Client: A phenylalanine lies among charged side chains on a helix of Geomonas hemerythrin, and my 94-residue minibinder is meant to cover it.

Target sequence: MSIVFDENLRLGHPGIDRQHQEMLEQINKLSEKLTEGADDIEVRDVLDFLYAYANKHFFEEEKLMQSCNYYGLYKQQKAHAQFKQETQDLQQMLRKKRSSLDLAHQVETSLFKYFIEHIDGLDREFADYLKMNNLQAFKITAPGAPLKP

Starting binder: EEEEERRRRREEEEERKTLRYMAEFYLGDLKEVVEELREALEENPDNREEYKKEYKENFNNVEEDLLELMKQYPPDEEIKKKVEEIFKKFKELL

In silico complex, binder last:
């Protein structure tokens, strides 16, 4: 299963959008490795990378929310904790030698679904808050030049 | 007791791996800031000071996050060397 990062997922904040695209690319890669029957080391490497990247992304996103006194911070933190837990559940399933089919099903029914619903729900609400309050210049730590030639 | 010790060691190893990834992610962010500044200076010779100021702020923001991570989880020697190298490259552009 694979989901394309397109206009429907774009929130209009370049830093946030870039990080969401990277996370989706890793989830797609995880699903592909599981479907292809890649060995446990390859699957573990992708899953561990995704977990670490999610931790970094959520930390930076929450820091931005704190800096602009975003009223939805607590709801966001709860949602972020759920995603991290789902990723950790996959790590545990892999350690316990669950089948690639079981892992692929979990990625599809939980990880993909949760990620897409989170972007289109809580993250879109935050992006709209930034736009409505003229705070789009506030940067997530992602690389990028704000100035164009 | 022995099972609890094995679980603790596993959790510590997984945490160290996560922290190593996160440090590498921040180093990658710093490298991209340096590269983007280099390109901006080449493409915009008449606005060099504005770009230097903007990218110095970007670099400092990423640096702050990396330093906060390193306070909680001291880096190994390899990470320290990479940090020093990227700081040197950035200062060469200023």
């Amino acid at each position: 299963m694979s989901i394309v990062f397109d206009e429907n997922l774009r929130l209009g904040h370049p830093g946030i959008d870039r990080q969401h695209q990277e996370m989706l690319e890793q989830i797609n890669k995880l699903s592909e490795k599981l479907t292809e029957g890649a060995d446990d080391i390859e699957v573990r490497d992708v899953l561990d990378f995704l977990y670490a990247y999610a931790n970094k992304h959520f930390f930076e996103e929450e820091k931005l929310m704190q800096s602009c006194n975003y009223y939805g911070l607590y709801k966001q933190q709860k949602a972020h904790a759920q995603f991290k837990q789902e990723t950790q559940d996959l790590q545990q399933m892999l350690r316990k030698k669950r089948s690639s089919l079981d892992l692929a099903h979990q990625v599809e029914t939980s990880l993909f679904k949760y990620f897409i619903e989170h972007i289109d729900g809580l993250d879109r609400e935050f992006a709209d808050y930034l736009k409505m309050n003229n705070l789009q210049a506030f940067k997530i730590t992602a690389p990028g030049a704000p100035l164009k030639p | 007791e022995e099972e609890e010790e094995r679980r603790r060691r596993r959790e510590e190893e997984e945490e160290r791996k996560t922290l190593r990834y996160m440090a590498e992610f921040y180093l990658g962010d710093l490298k991209e800031v340096v590269e983007e500044l280099r390109e901006a200076l080449e493409e915009n010779p008449d606005n060099r000071e504005e770009y230097k100021k903007e990218y110095k702020e970007n670099f400092n923001n990423v640096e702050e996050d990396l330093l906060e991570l390193m306070k909680q989880y001291p880096p190994d020697e390899e990470i320290k060397k990479k940090v020093e190298e990227i700081f040197k490259k950035f200062k060469e552009l200023l």

Consultant: That is target F49. Every structure here, and every rise or fall in binding, is computed, with no measurement to confirm it. The binder's first helix lies along target D48 to E60, while its second meets target F59, K63 and a loop carrying K139 and T141. Each round is compared with the template, the best design so far.

Client: I'm thinking about K17F, E43I, E54G and N61D for the binder. Worth it?

Consultant: Probably not; binding is predicted to fall sharply. The swaps remove salt bridges from binder K17 to target D48 and from binder E54 to target K139, while positions 43 and 61 have no steady contact to lose. Glycine may also loosen the second helix. The variant has no reliable placement, so its new contacts are unknown.

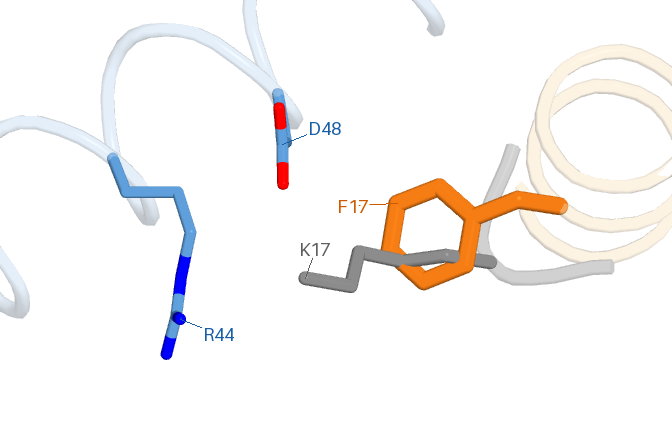
Binder K17F near target R44 and D48, with the old side chain gray, the new one orange and target residues blue. Here and below, any dashes link polar atoms that lie close in one sampled model; the text counts only contacts that most of the models share.

Client: What do K17Q, D29E, N44Q and E54R do to affinity?

Consultant: They are predicted to lower it greatly, leaving no dependable complex. Binder K17 loses the charge that pairs with target D48, and R54 could repel target K139. D29E keeps the charge facing target K56 but lengthens the side chain. Binder N44, in a loop, has no steady partner.

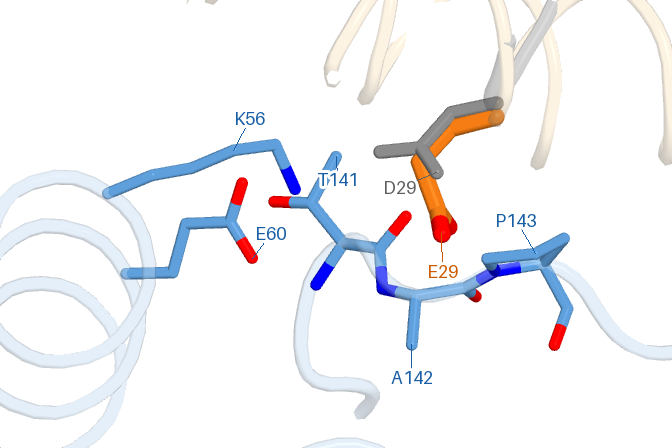
Binder D29E laid onto the template's pose, near target K56, E60 and P143.

Client: Are M22Y, F25V, N58F and V62A likely to strengthen binding?

Consultant: No, much weaker binding is expected, with no clear docking. Binder M22 rests against target A52, N55 and K56, and binder F25 against target F49, A52, Y53 and K56, so reshaping both may spoil the central fit. The second helix also gives up N58's hydrogen bond to target K139 and trims the valine touching target T141.

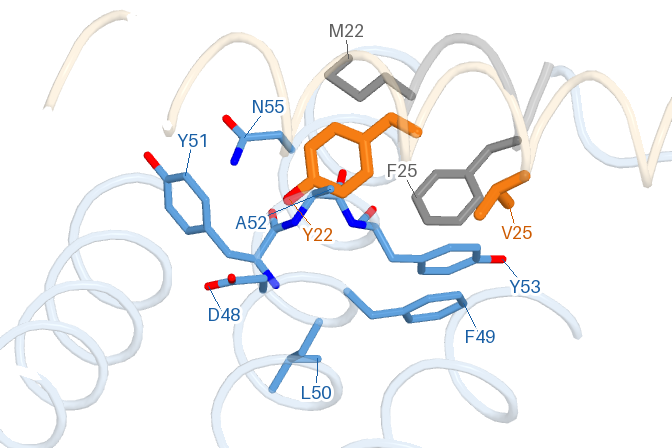
Binder M22Y and F25V laid onto the template's pose, near target F49, A52, Y53 and N55.

Client: What happens when the binder carries R10F, K17P, E36D and Y55L?

Consultant: Predicted binding deteriorates badly. Proline is my main suspect, since it tends to break helices and cannot keep the salt bridge to target D48. Binder R10 lies against target R95 despite their like charges, binder E36 only grazes target R18, and binder Y55 has no steady contact. Without a trustworthy new structure, their effects remain unclear.

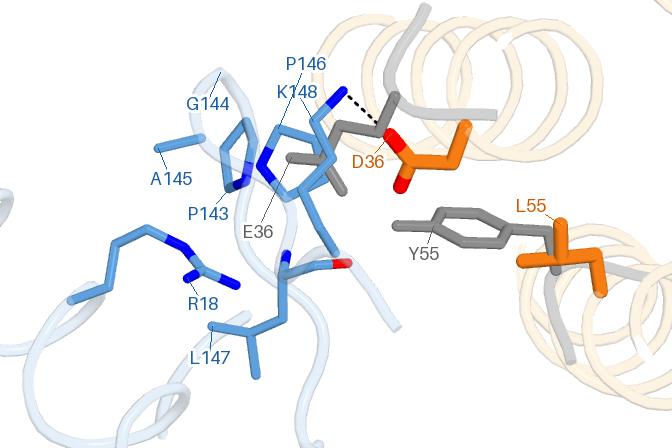
Binder E36D and Y55L, with target R18 and P143 to K148.

Client: Would E14Y, D29Y, E43V and N61T be worth making?

Consultant: Probably not; a steep drop in binding is predicted, and the binder's position becomes uncertain. Tyrosines replace the acids that pair binder 14 with target R95 and binder 29 with target K56. A bulky neutral ring may suit the spot beside that lysine poorly. The other swaps alter residues without steady contacts.

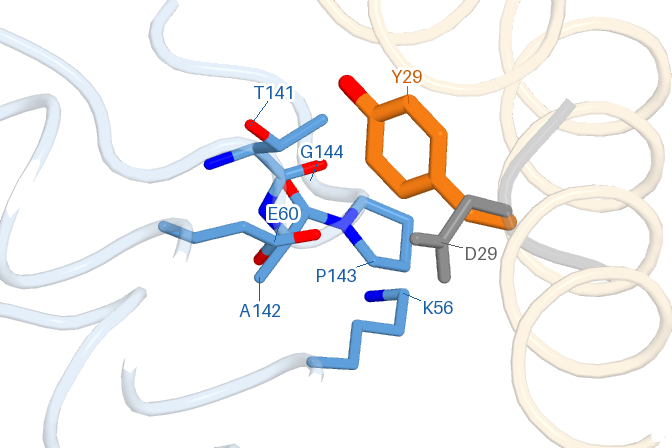
Binder D29Y laid onto the template's pose, near target K56, E60 and T141.

Client: How do M22K, F25I, Y26L and E54D affect affinity?

Consultant: They lower computed affinity by a wide margin, and no convincing arrangement emerges. M22K puts a positive charge beside target K56, which may repel it. Y26L removes the hydroxyl that bonds to target E60, and E54D shortens the reach toward target K139. F25I stays hydrophobic, and its own effect can't be separated here.

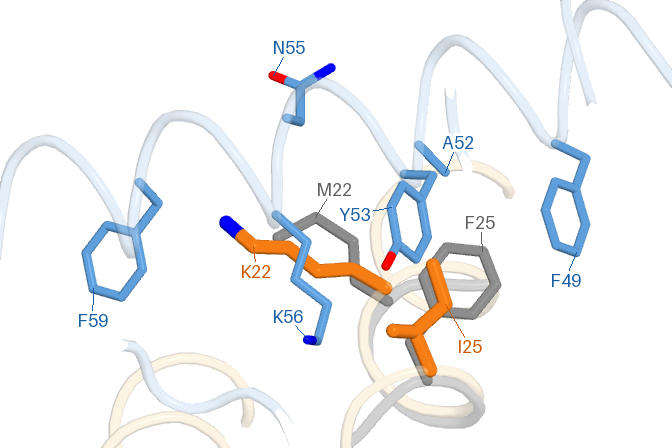
Binder F25I and M22K laid onto the template's pose, near target F49, A52, N55 and K56.

Client: Is binding likely to strengthen with F25Q, E54F, Y55F and N58Y?

Consultant: No, it is predicted to weaken severely, with no settled docking. Polar glutamine is plausibly a poor partner for the rings of target F49 and Y53. The swaps at binder 54 and 58 also replace both polar partners of target K139 with aromatics. Y55F changes no established contact.

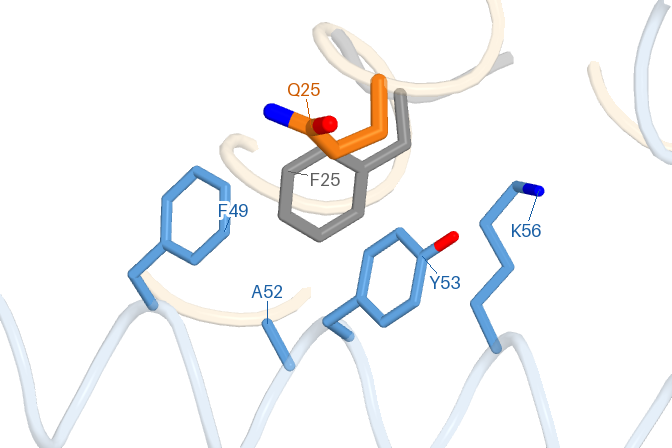
Binder F25Q laid onto the template's pose, near target F49, A52, Y53 and K56.

Client: What becomes of binding with E14A, E36I, D65R and E68R?

Consultant: It is expected to deteriorate. Binder D65 lies against target F59, pairs with target K63 and hydrogen-bonds to target T141. Arginine there gains a salt bridge to target E60, but loses the F59 contact and the hydrogen bond, and faces K63 with a like charge. That trade may explain the decline.

Elsewhere, binder 14 lets go of target R95, binder 68 stops brushing target F59, and binder N58 loses its bond to target K139. New contacts, including binder I36 on target P143 and binder K17 with target D45, apparently don't compensate.

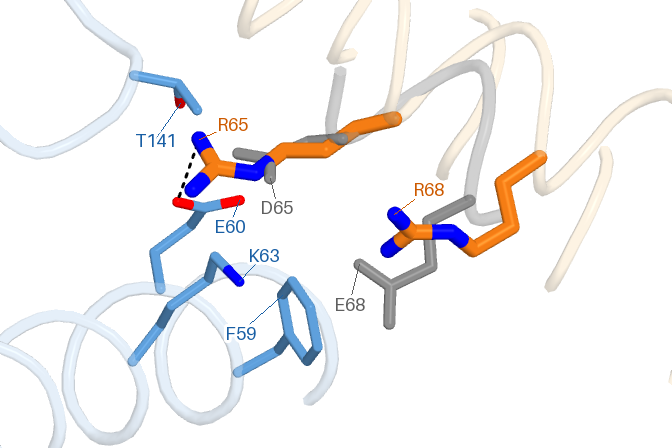
Binder D65R and E68R, with target F59, E60, K63 and T141.

Client: I'm considering E54W, Y55R, V62I and D65E. Worth a try?

Consultant: Probably not; modelled binding falls a long way. Tryptophan cannot keep the salt bridge to target K139. V62I and D65E preserve their chemistry but add bulk near target T141, perhaps too much, and Y55R adds charge at a position with no steady target contact. The complex is too uncertain to show which matters.

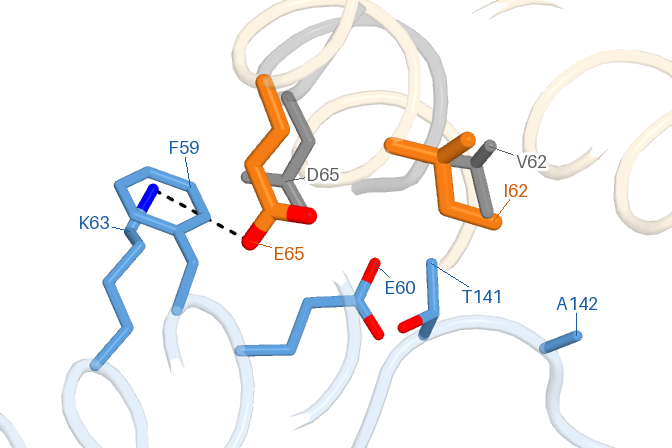
Binder D65E and V62I, with target F59, K63 and T141.

Client: What do F25Y, Y26W, N44Q and E64Q do to affinity?

Consultant: They cut predicted affinity heavily, and the binder finds no definite seat. Position 25 gains a hydroxyl near target F49 and Y53, while position 26 trades the tyrosine bonded to target E60 for a larger ring. I suspect crowding or misplaced polarity. Binder N44 has no regular partner, and binder E64 only skims target K63.

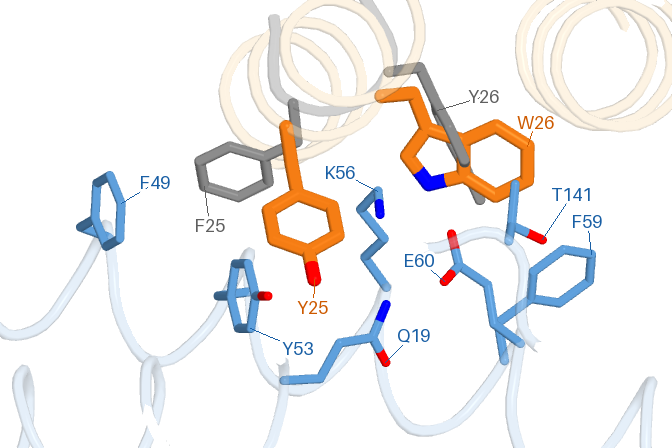
Binder F25Y and Y26W laid onto the template's pose, near target F49, Y53, K56 and E60.

Client: Are E14Q, T18R, Y21A and D65Q likely to tighten binding?

Consultant: No, a large loss is predicted, with no credible pose. Binder T18 sits close against target Y51 and A52, where arginine may not fit. Y21A removes most of the side chain covering target D48, F49 and A52. The glutamines at binder 14 and 65 give up salt bridges to target R95 and K63, respectively.

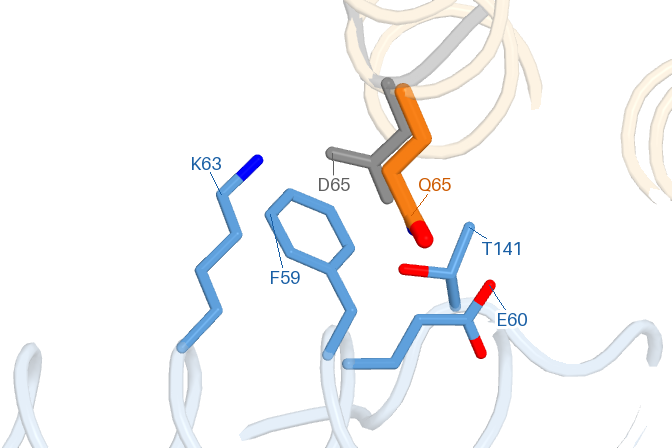
Binder D65Q laid onto the template's pose, near target F59, E60, K63 and T141.

Client: What happens with E14Q, E36R, N61Q and Y73F in the binder?

Consultant: Predicted binding improves, and all four swaps carry forward as the new template. Binder 14 exchanges its salt bridge with target R95 for a hydrogen bond to target D48, suggesting that bridge is dispensable. Binder 36 shifts its faint contact from target R18 to P143, binder Q61 brushes target K63, and binder F73, in a loop, still has no steady contact. These modest changes don't clearly explain the gain.

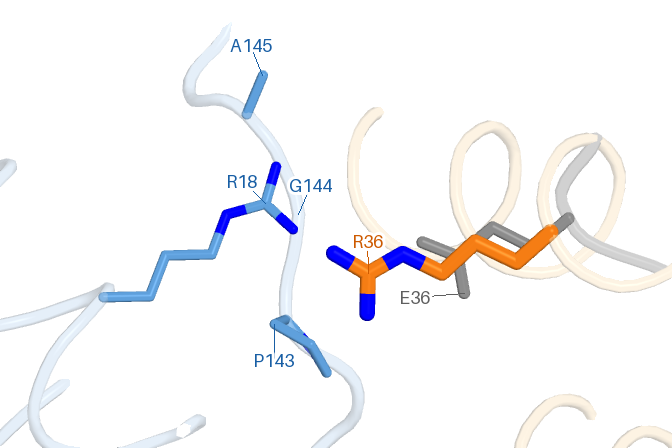
Binder E36R, with target R18, P143, G144 and A145.

Client: On that template, are F25Y, D29G, N58K and Q61A worth it?

Consultant: Probably not; binding is predicted to drop steeply, leaving the new contacts unresolved. Tyrosine again brings a hydroxyl toward the target's aromatic patch. Glycine removes the salt bridge to target K56 and may destabilize the first helix. Binder N58 only grazes target K139 in this template, but lysine there could repel it. Q61A gives up just a light touch on target K63.

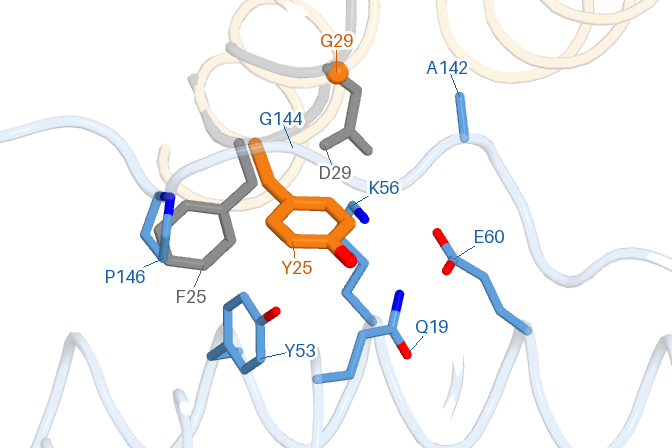
Binder F25Y and D29G laid onto the template's pose, near target Y53, K56 and E60.

Client: What is the effect of Y21I, F25I, R36E and L69I on affinity?

Consultant: They raise predicted affinity, and this becomes the template. Binder I21 keeps the tyrosine's contacts with target D48, F49 and A52. Binder I25 still meets target F49, Y53 and K56, though no longer A52. Compact hydrophobic side chains therefore seem sufficient here. Binder 36 returns to glutamate and, like I69, has no steady contact. No single swap can take the credit, but F25I's earlier poor showing may owe more to its companions.

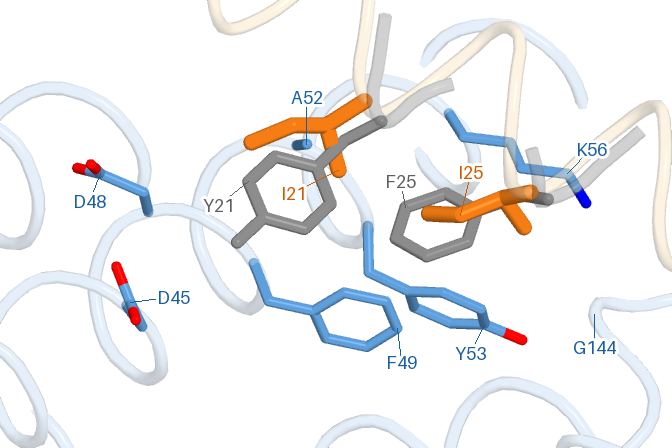
Binder F25I and Y21I, with target D48, F49, A52, Y53 and K56.

Client: Are Q14R, K17V, T18V and I25K likely to strengthen binding?

Consultant: No, it is expected to weaken greatly, with no reliable fit. I25K puts charge against target F49 and Y53, beside the already positive K56. K17V removes the salt bridge to target D48. Binder Q14 now lightly touches target D48, Q91 and R95, and arginine could repel the last. T18V keeps a similar size but loses a hydroxyl near target Y51.

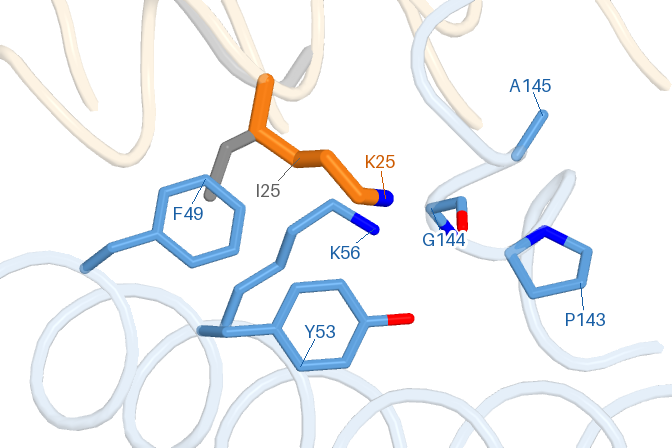
Binder I25K laid onto the template's pose, near target F49, Y53 and K56.

Client: Which design comes out best overall?

Consultant: The template from round fourteen, with a confidently modelled interface and far better predicted binding than the start. It carries E14Q, Y21I, F25I, N61Q, L69I and Y73F.

Final binder: EEEEERRRRREEEQERKTLRIMAEIYLGDLKEVVEELREALEENPDNREEYKKEYKENFNQVEEDLLEIMKQFPPDEEIKKKVEEIFKKFKELL

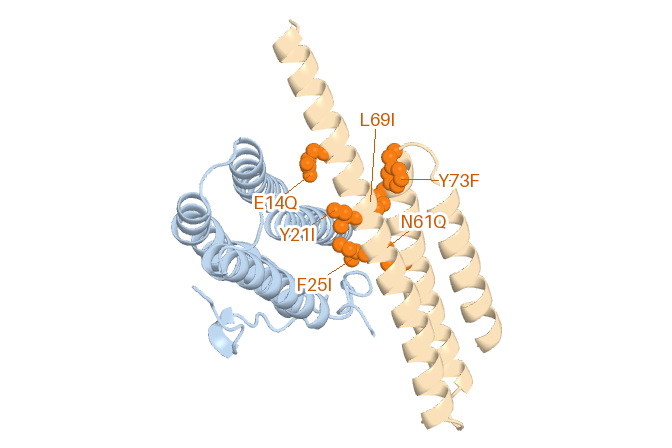
The whole final complex, with the target pale blue, the binder pale orange and side chains that differ from the start as orange spheres.

Client: So what does this target want from a binder?

Consultant: The predictions favor a hydrophobic stripe on the first helix: isoleucines at binder 21 and 25 over target F49, methionine at 22 against target A52, N55 and K56, and a small threonine at 18 beside target Y51. Around it, they favor matched polar partners: binder K17 for target D48, binder Y26 for target E60, and binder D29 for target K56. On the second helix, they favor keeping binder E54 for target K139, binder V62 on target T141, and binder D65 among target F59, K63 and T141.

They disfavor designs with polar or charged groups at binder 25, positive charges facing the target's lysines, or proline or glycine within the helices. Because every swap comes in a group, each of these preferences remains an inference.